The target is a DUF1876 domain-containing protein from Actinomycetes.

Target sequence: MQAKQWTVQIFISEDGDETHARAVLTTRDTSTVTGRGVARKNPVDRSIPEIGDELAVSRALEDLAIRLHDVASDDIVQLAGPVLR

Starting antibody, heavy then light chain, each numbered sequentially from its own first residue: VH: QVQLVQSGGGVVQPRRSLRLSCAASGFDFEDKTMHWVRQAPGKGLEWVAVITYIRDLTYYADSVKGRFTVSRDNSKNTLYLQMNSLRAEDTSVYYCARQSPYLGRSPTYNWGLGTWGQGTLVTVSS VL: QPVLTQPPSASGSPGQRVTISCSGSSSNTDDEPINWYQQLPGTAPKLLIYSNKNRLSGVPDRFSGSKSGTSASLAISGLQSEDEAVYYCAAEDLNHPFSWVFGGGTKLTVL

Predicted structure:
């Protein structure tokens, strides 16, 4: 059995009222896939707590998962040629 | 052969509805993120909607949000755009397009609209 | 939401080099790759260049792309009559994944 390890790095930054997250997956050939998420920090609805970091990161991970699914398709082989290391 | 063949366009009165179809062949349709893009006569391209491989994940341009619904039928390899409460400004050629990942000289994947349907004209006229 | 600004028209004679600009409206577009689409008269758009500078298979090497900050360019050298088309730059909206923004398009005329 051959085990592999991938790394996802999560970067969080604030730009005014917005929290931005990037989730960067490094795959088997040192290629990267990046998902992005944004959450607004300005809580105009006082009944809902501000959870900017968690929400932005959650959205970034969802975006990453969808993009990784696209990479797994045969379209890369047909359109761009084989994935190079 | 990867193809997207569109149908369902026509002339329709304001506040009526129309459903566009985009039939796919030559690829695993159910695993792909699909888009609608429109172009008003003599104007530029405007992105309209996306449906990801997970059918409950859809996003819309503000100009159509609440009036248009993108959906798919994987058993028929067909993408749909349901257009309700049509307005004169919705008059356009509507294109379906397939999102494709690319890896060129950079190790970072990027995306684009790599396959397009032929377009279908929707005219909203009183 | 970001805005991509292109000149409405450009022109050149056969054999010349023309450049079509694409300017982003904010800093949230300076990290996003720019794609270029060609739309020949009466046809659907066709992706020419992805990720600022990478040509799709079958695109002649006289088409080249570049990007610096929020500003991108498509250059066409050795201009030919079949290059007469409308050219669009495009980027994903960083704040709305899977949402695309197109420039207004540049109509290229070959004189």
């Amino acid at each position: 059995m051959q085990a592999k390890q991938w790394t996802v790095q999560i970067f969080i930054s604030e730009d005014g009222d917005e929290t931005h997250a990037r989730a960067v997956l490094t795959t088997r050939d040192t290629s990267t896939v990046t998902g992005r998420g944004v959450a607004r920090k300005n809580p105009v609805d006082r009944s809902i707590p501000e959870i900017g970091d968690e929400l932005a990161v959650s959205r970034a991970l969802e975006d990453l998962a969808i993009r990784l699914h696209d990479v797994a398709s045969d379209d890369i082989v047909q359109l761009a040629g084989p994935v190079l290391r | 052969q990867v193809q997207l063949v569109q149908s369902g366009g026509g002339v329709v009165q304001p506040r009526r509805s129309l459903r566009l179809s985009c039939a796919a062949s030559g690829f695993d349709f159910e695993d792909k993120t699909m888009h609608w893009v429109r172009q008003a006569p003599g104007k530029g391209l405007e992105w309209v909607a996306v449906i990801t491989y997970i059918r409950d994940l859809t996003y819309y341009a503000d100009s159509v949000k609440g009036r248009f619904t993108v959906s798919r039928d994987n058993s028929k390899n067909t993408l749909y755009l349901q257009m309700n409460s049509l307005r004169a400004e919705d008059t356009s050629v509507y294109y379906c397009a397939r999102q494709s990942p690319y890896l060129g000289r950079s190790p970072t994947y990027n995306w684009g609209l790599g396959t397009w349907g032929q377009g279908t004209l929707v005219t909203v006229s009183s | 939401q970001p805005v991509l600004t292109q000149p409405p028209s450009a022109s050149g004679s056969p054999g010349q080099r023309v450049t079509i600009s694409c300017s982003g409206s904010s800093s949230n577009t300076d990290d996003e790759p720019i794609n270029w689409y060609q739309q020949l008269p009466g046809t659907a758009p066709k992706l020419l260049i992805y990720s600022n500078k990478n040509r799709l298979s079958g695109v002649p090497d006289r088409f080249s792309g570049s990007k610096s900050g929020t500003s991108a360019s498509l250059a066409i050298s050795g201009l030919q009559s079949e290059d007469e088309a409308v050219y669009y730059c495009a980027a994903e909206d960083l704040n709305h994944p899977f949402s695309w923004v197109f420039g207004g398009g540049t109509k290229l005329t070959v004189l």

Structures and outcomes here were all computed: each result is a predicted change in binding, not a laboratory measurement.

## Design 1: light Glu32 and Phe98

This design put phenylalanine in place of light Glu32 and serine in place of light Phe98. With both changes, the antibody's engagement with the target was predicted to be preserved, at about the same level. Glu32, in CDR-L1, had formed a salt bridge with target Arg36, and Phe32 found no lasting partner. Phe98, in CDR-L3, had packed against target Ile66 and Arg67, while Ser98 only grazed Asp63 and Arg67. Heavy Tyr109 also lost its packing on target Ile76. The contacts do not explain why these losses cost so little. The starting antibody remained the working design.

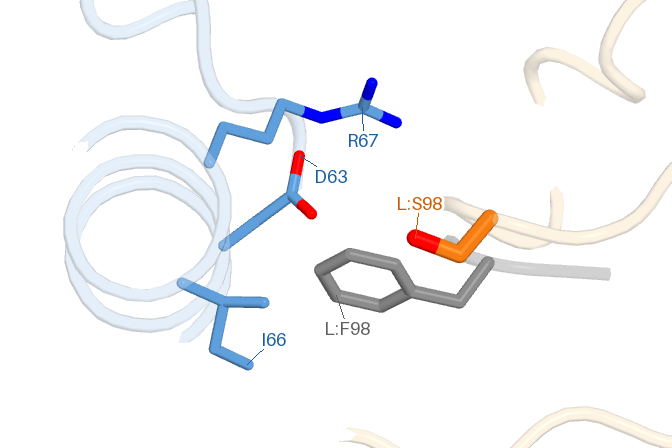
Serine in place of light Phe98, with the old side chain in gray, the new one in orange and target residues Asp63, Ile66 and Arg67 in blue. Here and below, any dashes link polar atoms that lie close in one sampled model; the text counts only contacts that most of the models share.

## Design 2: heavy Tyr53 and Trp111

Here phenylalanine stood in place of heavy Tyr53 and tyrosine in place of heavy Trp111. The pair was evaluated for its effect on binding, and the predicted call was strongly unfavorable. Tyr53, in CDR-H2, had packed on target Ile66 and His69. Trp111, in CDR-H3, had covered target Arg67 and Asp70 and hydrogen-bonded to Asp70. The model could not place the changed antibody reliably, so its new contacts are unknown. Tyrosine's smaller aromatic surface at 111 may have mattered, but the two changes were not separated. Neither was kept.

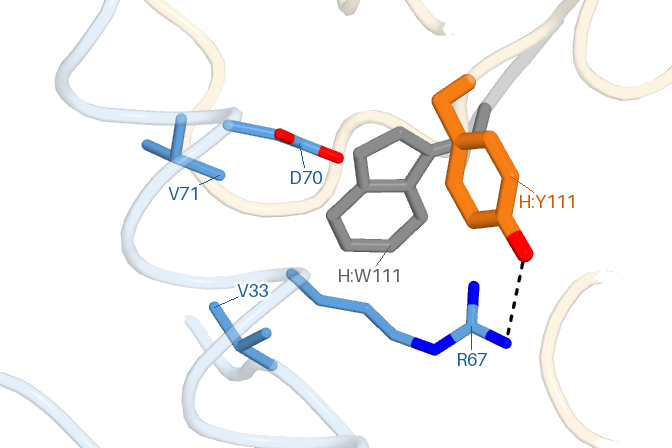
Tyrosine in place of heavy Trp111, shown with target residues Val33, Arg67, Asp70 and Val71.

## Design 3: light Glu92, Leu94 and Asn95

Three CDR-L3 changes came together: glutamine in place of light Glu92, phenylalanine in place of Leu94 and serine in place of Asn95. When they were introduced, the complex was predicted to be weaker. Glu92 had formed a salt bridge with target Arg67, Leu94 had packed on target Arg36, and Asn95 had made only slight contact with Glu18, His20 and Val38. No dependable pose emerged for the variant. Glutamine carries no charge and cannot keep the salt bridge, which is a plausible but unisolated reason. The working design was unchanged.

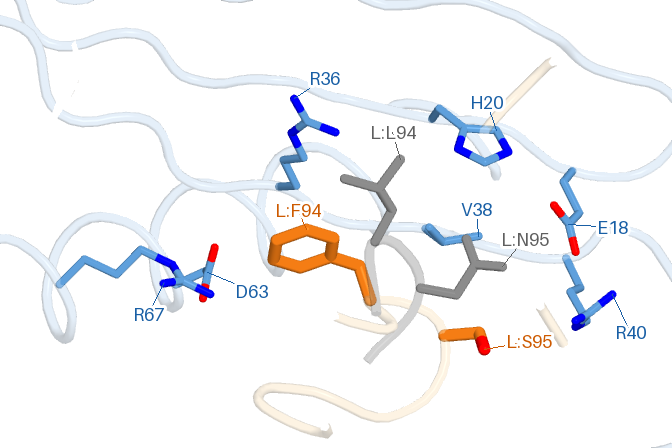
Phenylalanine in place of light Leu94 and serine in place of light Asn95, near target residues His20, Arg36 and Arg67.

## Design 4: heavy Thr52

The only change was valine in place of heavy Thr52, in CDR-H2. Checked in silico, it looked like a downgrade in binding. Thr52 had packed on target Ile66. Valine is close to threonine in size but has no hydroxyl group. Since the recorded contact was simple packing and the variant's pose was uncertain, the contacts do not explain the result. Thr52 stayed.

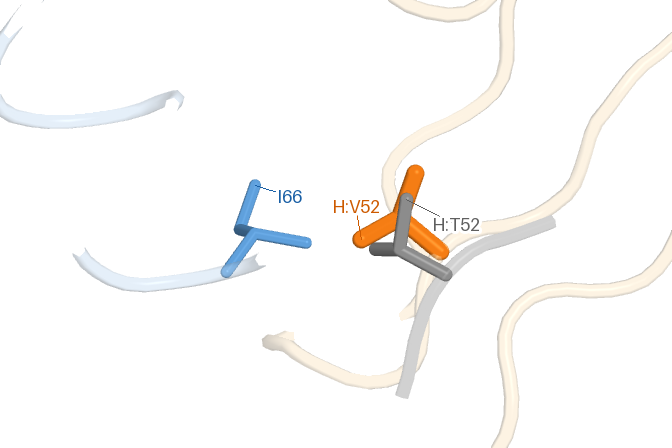
Valine in place of heavy Thr52, facing target residue Ile66.

## Design 5: heavy Gln99

Phenylalanine took the place of heavy Gln99, in CDR-H3, as a single change. With it, the antibody's engagement with the target was predicted to be impaired. Gln99 had hydrogen-bonded to target Asp70. The phenylalanine side chain cannot form such a bond, which probably contributed, although the variant's own contacts could not be modelled with confidence. Gln99 stayed in the working design.

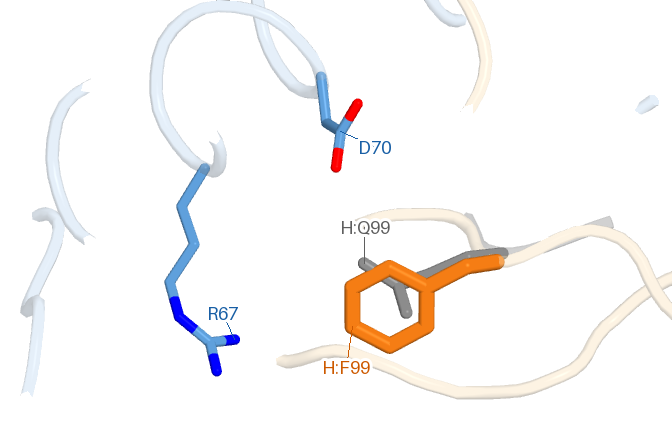
Phenylalanine in place of heavy Gln99, beside target residues Arg67 and Asp70.

## Design 6: heavy Thr33, Tyr53 and Arg98

This design combined alanine in place of heavy Thr33, phenylalanine in place of Tyr53 and lysine in place of Arg98. It was evaluated for its effect on binding, and the predicted call was unfavorable. Thr33, in CDR-H1, had lightly touched target Asp70, Tyr53 had packed on Ile66 and His69, and Arg98, in CDR-H3, had no lasting contact. The new pose was unreliable, and nothing in the contacts shows which change was responsible. None was carried forward.

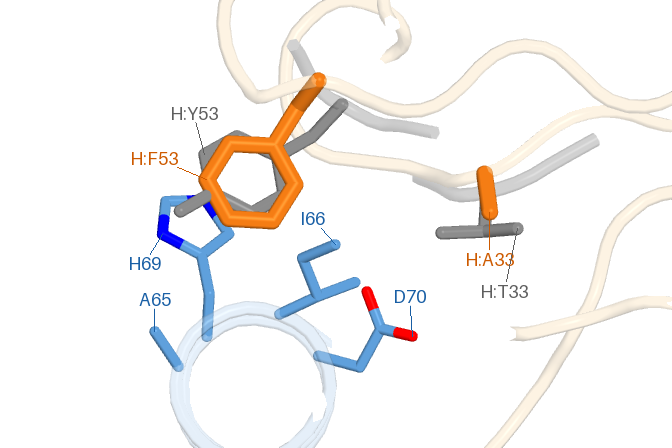
Phenylalanine in place of heavy Tyr53 and alanine in place of heavy Thr33, near target residues Ile66, His69 and Asp70.

## Design 7: heavy Ser100 and light Leu94

Lysine replaced heavy Ser100, in CDR-H3, and phenylalanine replaced light Leu94. When both were introduced, the complex was predicted to be tighter. Ser100 had no steady contact, whereas Lys100 formed a salt bridge with target Asp74. Phe94 kept the packing on target Arg36. The pose shifted, costing Gln99 its hydrogen bond to Asp70 and Tyr109 its packing on Ile76. The new pairing of opposite charges may have outweighed those losses, though the changes were not tested apart. Both entered the working design.

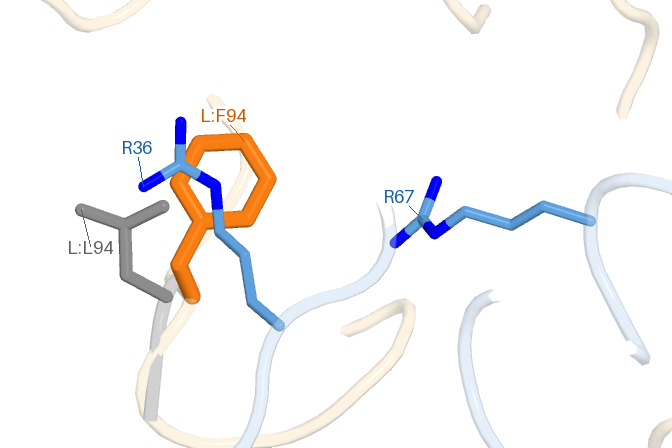
Phenylalanine in place of light Leu94, shown with target residues Arg36 and Arg67.

## Design 8: heavy Leu57 and light Phe94

Proline stood in place of heavy Leu57, in CDR-H2, and tyrosine in place of light Phe94. Checked in silico, the pair looked like a wash for binding. Leu57 had packed on target Ile66, while Pro57 only skimmed Glu62 and Ile66. Tyr94 held on to Arg36 and added packing on target His20. Heavy Pro107 lost its packing on target Thr30. Gains and losses may simply have offset each other. The working design kept Leu57 and Phe94.

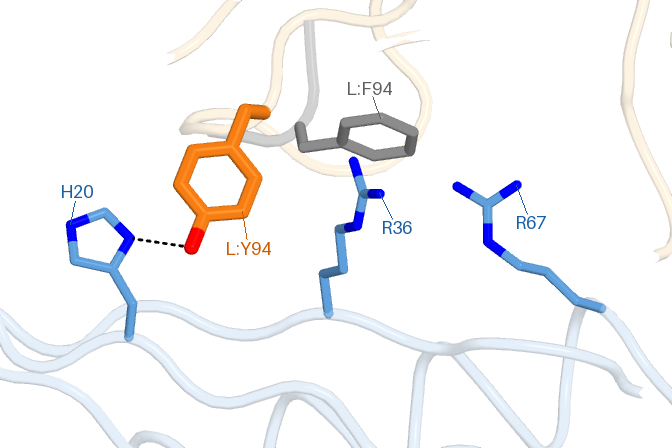
Tyrosine in place of light Phe94, near target residues His20, Arg36 and Arg67.

## Design 9: heavy Asp31 and Tyr109, light Pro97

Methionine replaced heavy Asp31, threonine replaced heavy Tyr109 and arginine replaced light Pro97. With all three, engagement with the target was predicted to be impaired. Met31 still packed on target His69 and Ser73, and its backbone hydrogen-bonded to Ser73. Thr109 kept the backbone pairing with target Thr32 and added a side-chain hydrogen bond to that residue's backbone, but lost Tyr109's packing on Ser31, Val33 and Val71. Arg97 gained a salt bridge with target Glu62 while sitting close to the like-charged Arg59. The pose also shifted, bringing new contacts elsewhere. Losing the tyrosine ring's packing is the likeliest reason, though it was not isolated. The working design did not change.

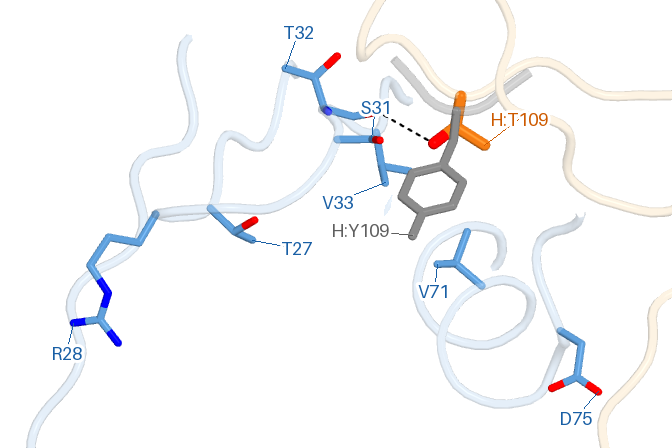
Threonine in place of heavy Tyr109, among target residues Ser31, Thr32, Val33 and Val71.

## Design 10: light Phe98

Tryptophan in place of light Phe98 was the only change. It was evaluated for its effect on binding, and the predicted call was neutral. Trp98 kept Phe98's packing on target Ile66 and Arg67, and added both packing on and a hydrogen bond to Asp63. The contacts do not show why these additions brought no predicted gain. Phe98 stayed.

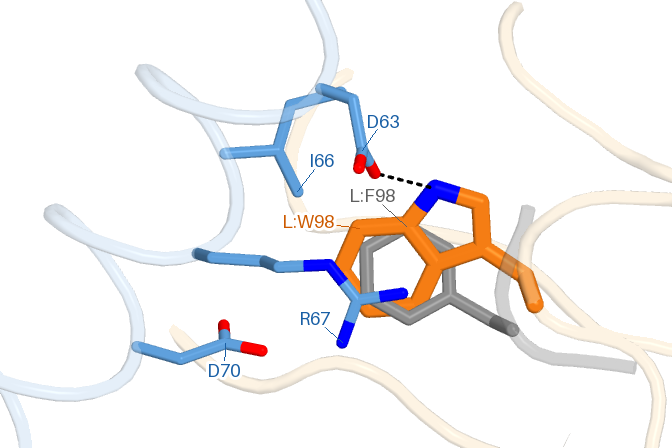
Tryptophan in place of light Phe98, with target residues Asp63, Ile66 and Arg67.

## Design 11: heavy Asp31, Gln99 and Pro107

Glutamate replaced heavy Asp31, phenylalanine replaced Gln99 and methionine replaced Pro107. When they were introduced together, the complex was predicted to be tighter. Asp31 had packed on target His69 and Ser73. Glu31 hydrogen-bonded to His69, and its backbone bonded to Ser73. Gln99 had already lost its bond to Asp70, and Phe99 made only light contact there and with Arg67. Met107 kept the backbone pairing with target Thr32 and the packing on Ser31, but not that on Thr30. Lys32 and Thr33 gained contacts with Ser73 and Asp70. Glutamate's longer acidic side chain may have helped by reaching His69, but credit remains shared. All three changes joined the working design.

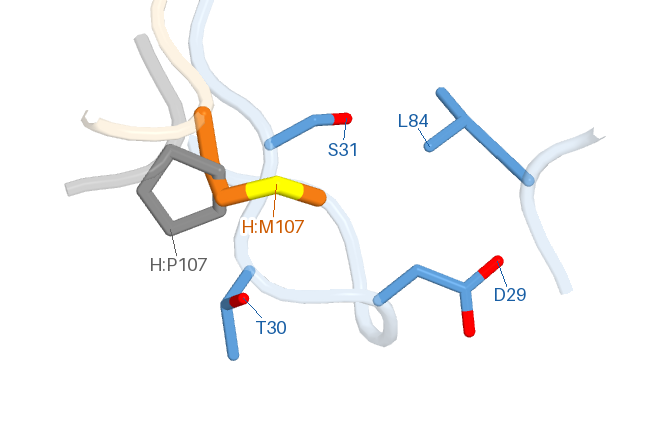
Methionine in place of heavy Pro107, near target residues Thr30 and Ser31.

## Design 12: heavy Thr33, Tyr53 and Tyr102

Phenylalanine stood in place of heavy Thr33, glutamate in place of Tyr53 and serine in place of Tyr102. Checked in silico, the combination looked like a large downgrade in binding. Thr33 had hydrogen-bonded to target Asp70 through both backbone and side chain, Tyr53 had packed on Ile66 and His69, and Tyr102 had no steady contact. The variant could not be placed dependably. Phenylalanine has no hydroxyl to replace threonine's side-chain bond, a possible part of the loss. All three changes were dropped.

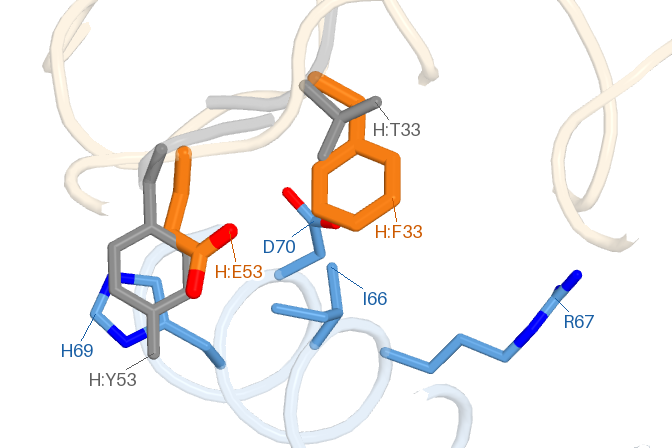
Glutamate in place of heavy Tyr53 and phenylalanine in place of heavy Thr33, laid onto the earlier design's pose near target residues Ile66, His69 and Asp70.

## Design 13: heavy Pro101, light Ser57 and Phe98

Leucine replaced heavy Pro101, aspartate replaced light Ser57 and tryptophan replaced light Phe98. With these changes, engagement with the target was predicted to be severely impaired. Pro101, in CDR-H3, had packed on target Val71 and Asp74; Ser57, in CDR-L2, had no lasting contact; and Phe98 had packed on Ile66 and Arg67. Tryptophan at 98 had been neutral alone in an earlier working design, so the trouble may lie in the other changes or the combination. With no trustworthy pose, the contacts cannot decide. The working design stood.

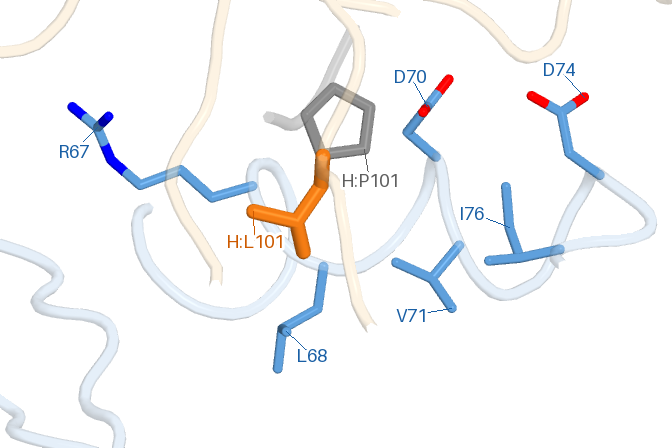
Leucine in place of heavy Pro101, near target residues Val71, Asp74 and Ile76.

## Design 14: heavy Thr33 and Trp111

Leucine took the place of heavy Thr33 and aspartate the place of heavy Trp111. The pair was evaluated for its effect on binding, and the predicted call was strongly unfavorable. Thr33 had bonded to target Asp70, and Trp111 had packed on Arg67, Asp70 and Val71. The new arrangement was too uncertain to read. Aspartate cannot supply tryptophan's broad aromatic surface, a likely but unisolated cause. Both original residues stayed.

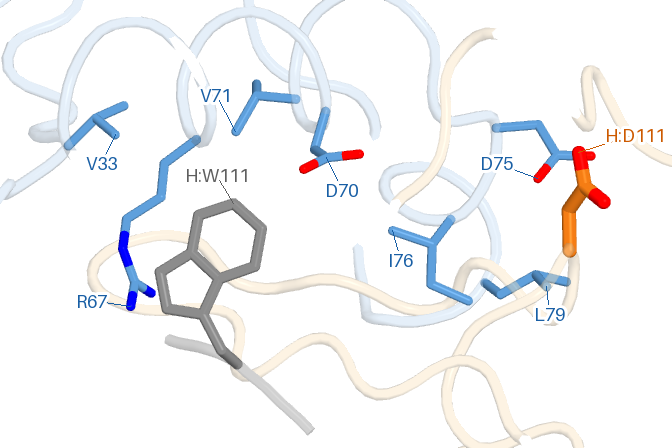
Aspartate in place of heavy Trp111, laid onto the earlier design's pose near target residues Arg67, Asp70 and Val71.

## Design 15: heavy Tyr53

Serine in place of heavy Tyr53 was the single change. When it was introduced, the complex was predicted to be tighter. Tyr53 had packed on target Ile66 and His69, whereas Ser53 hydrogen-bonded to His69 and Asp70. Around it, Glu31 and Ile54 packed on His69, and Lys100 again formed its salt bridge with Asp74. In exchange, Glu31 and Lys32 lost packing on Ser73, and Thr33 lost its backbone bond to Asp70. A small polar side chain probably suits this polar spot better than a bulky ring. Ser53 joined the working design.

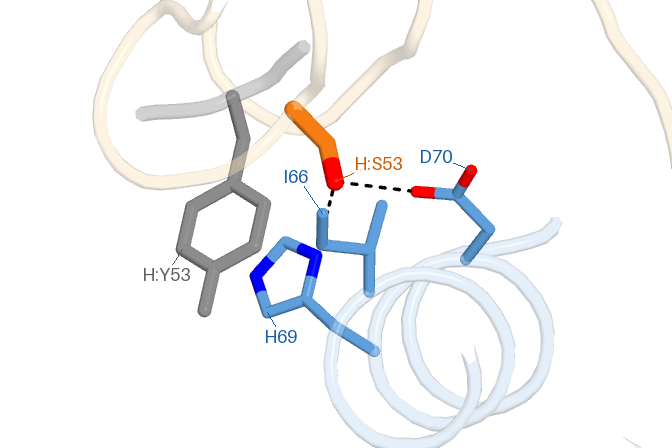
Serine in place of heavy Tyr53, with target residues Ile66, His69 and Asp70.

## Design 16: heavy Lys32 and Tyr109, light Phe94

Arginine replaced heavy Lys32, asparagine replaced heavy Tyr109 and histidine replaced light Phe94. Checked in silico, the set looked like a downgrade in binding. Lys32's side chain had hydrogen-bonded to the backbone of target Ser73; Arg32 formed salt bridges with Asp70 and Asp74. His94 kept packing on Arg36 and added a hydrogen bond to it. Asn109, however, lost the backbone pairing with Thr32 and the packing on Val33 and Val71, turning to Thr34 and Arg67 instead. The pose shifted, and Met107 lost its own pairing with Thr32. Small, polar asparagine probably could not replace tyrosine's packing, though the changes came together. None was adopted.

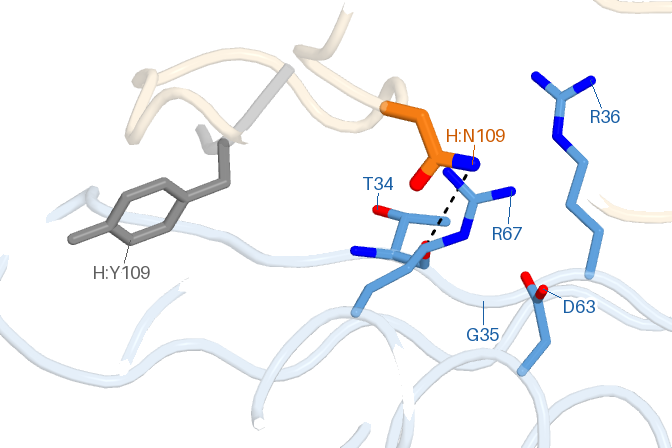
Asparagine in place of heavy Tyr109, with the old antibody laid onto the new pose near target residues Thr34, Arg36 and Arg67.

## The final design

The best design was the one with serine at heavy 53. It also carried heavy Glu31, Phe99, Lys100 and Met107, and light Phe94. It was predicted to bind far better than the starting antibody, with moderate confidence in the modelled interface.

Final antibody, heavy then light chain: VH: QVQLVQSGGGVVQPRRSLRLSCAASGFDFEEKTMHWVRQAPGKGLEWVAVITSIRDLTYYADSVKGRFTVSRDNSKNTLYLQMNSLRAEDTSVYYCARFKPYLGRSMTYNWGLGTWGQGTLVTVSS VL: QPVLTQPPSASGSPGQRVTISCSGSSSNTDDEPINWYQQLPGTAPKLLIYSNKNRLSGVPDRFSGSKSGTSASLAISGLQSEDEAVYYCAAEDFNHPFSWVFGGGTKLTVL

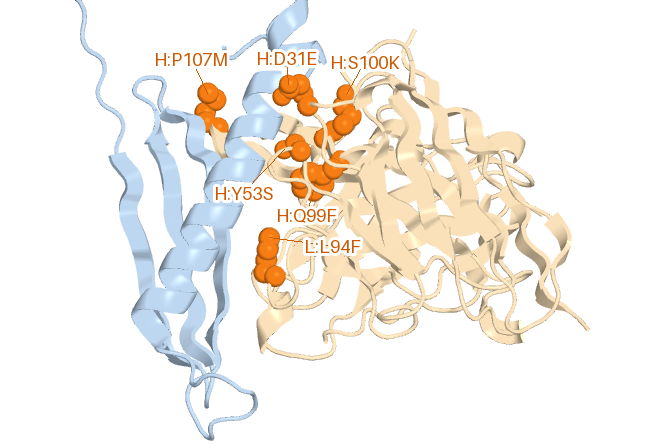
The whole final complex, with the target in pale blue, the antibody in pale orange and the side chains that differ from the start as orange spheres.

## What this target wants from a binder

The predictions favor a heavy chain that carries most of the interface. Position 111 appears to need tryptophan's broad aromatic surface over target Arg67, Asp70 and Val71, and position 109 a tyrosine against Val33 and Val71. Smaller replacements at either position always came with a predicted loss, though never as the only change. Position 33 seems to want threonine, whose hydroxyl can bond to Asp70; alanine, phenylalanine and leucine all appeared in weaker combinations.

Position 53 gives the clearest lesson, because serine improved the prediction alone: a small polar residue suits the ground beside His69 and Asp70. Thr52 is best kept, since even the similar valine was predicted to hurt. Glutamate at 31 and lysine at 100, which face His69 and Asp74, are promising, but both arrived with other changes.

On the light chain, a negative charge at 92 suits target Arg67, and an aromatic residue at 94 can pack on Arg36. Position 98 looks more forgiving. Phenylalanine at heavy 99 hurt while glutamine still held Asp70, yet belonged to a better combination once that bond was gone, so a change is best judged again whenever its surroundings move.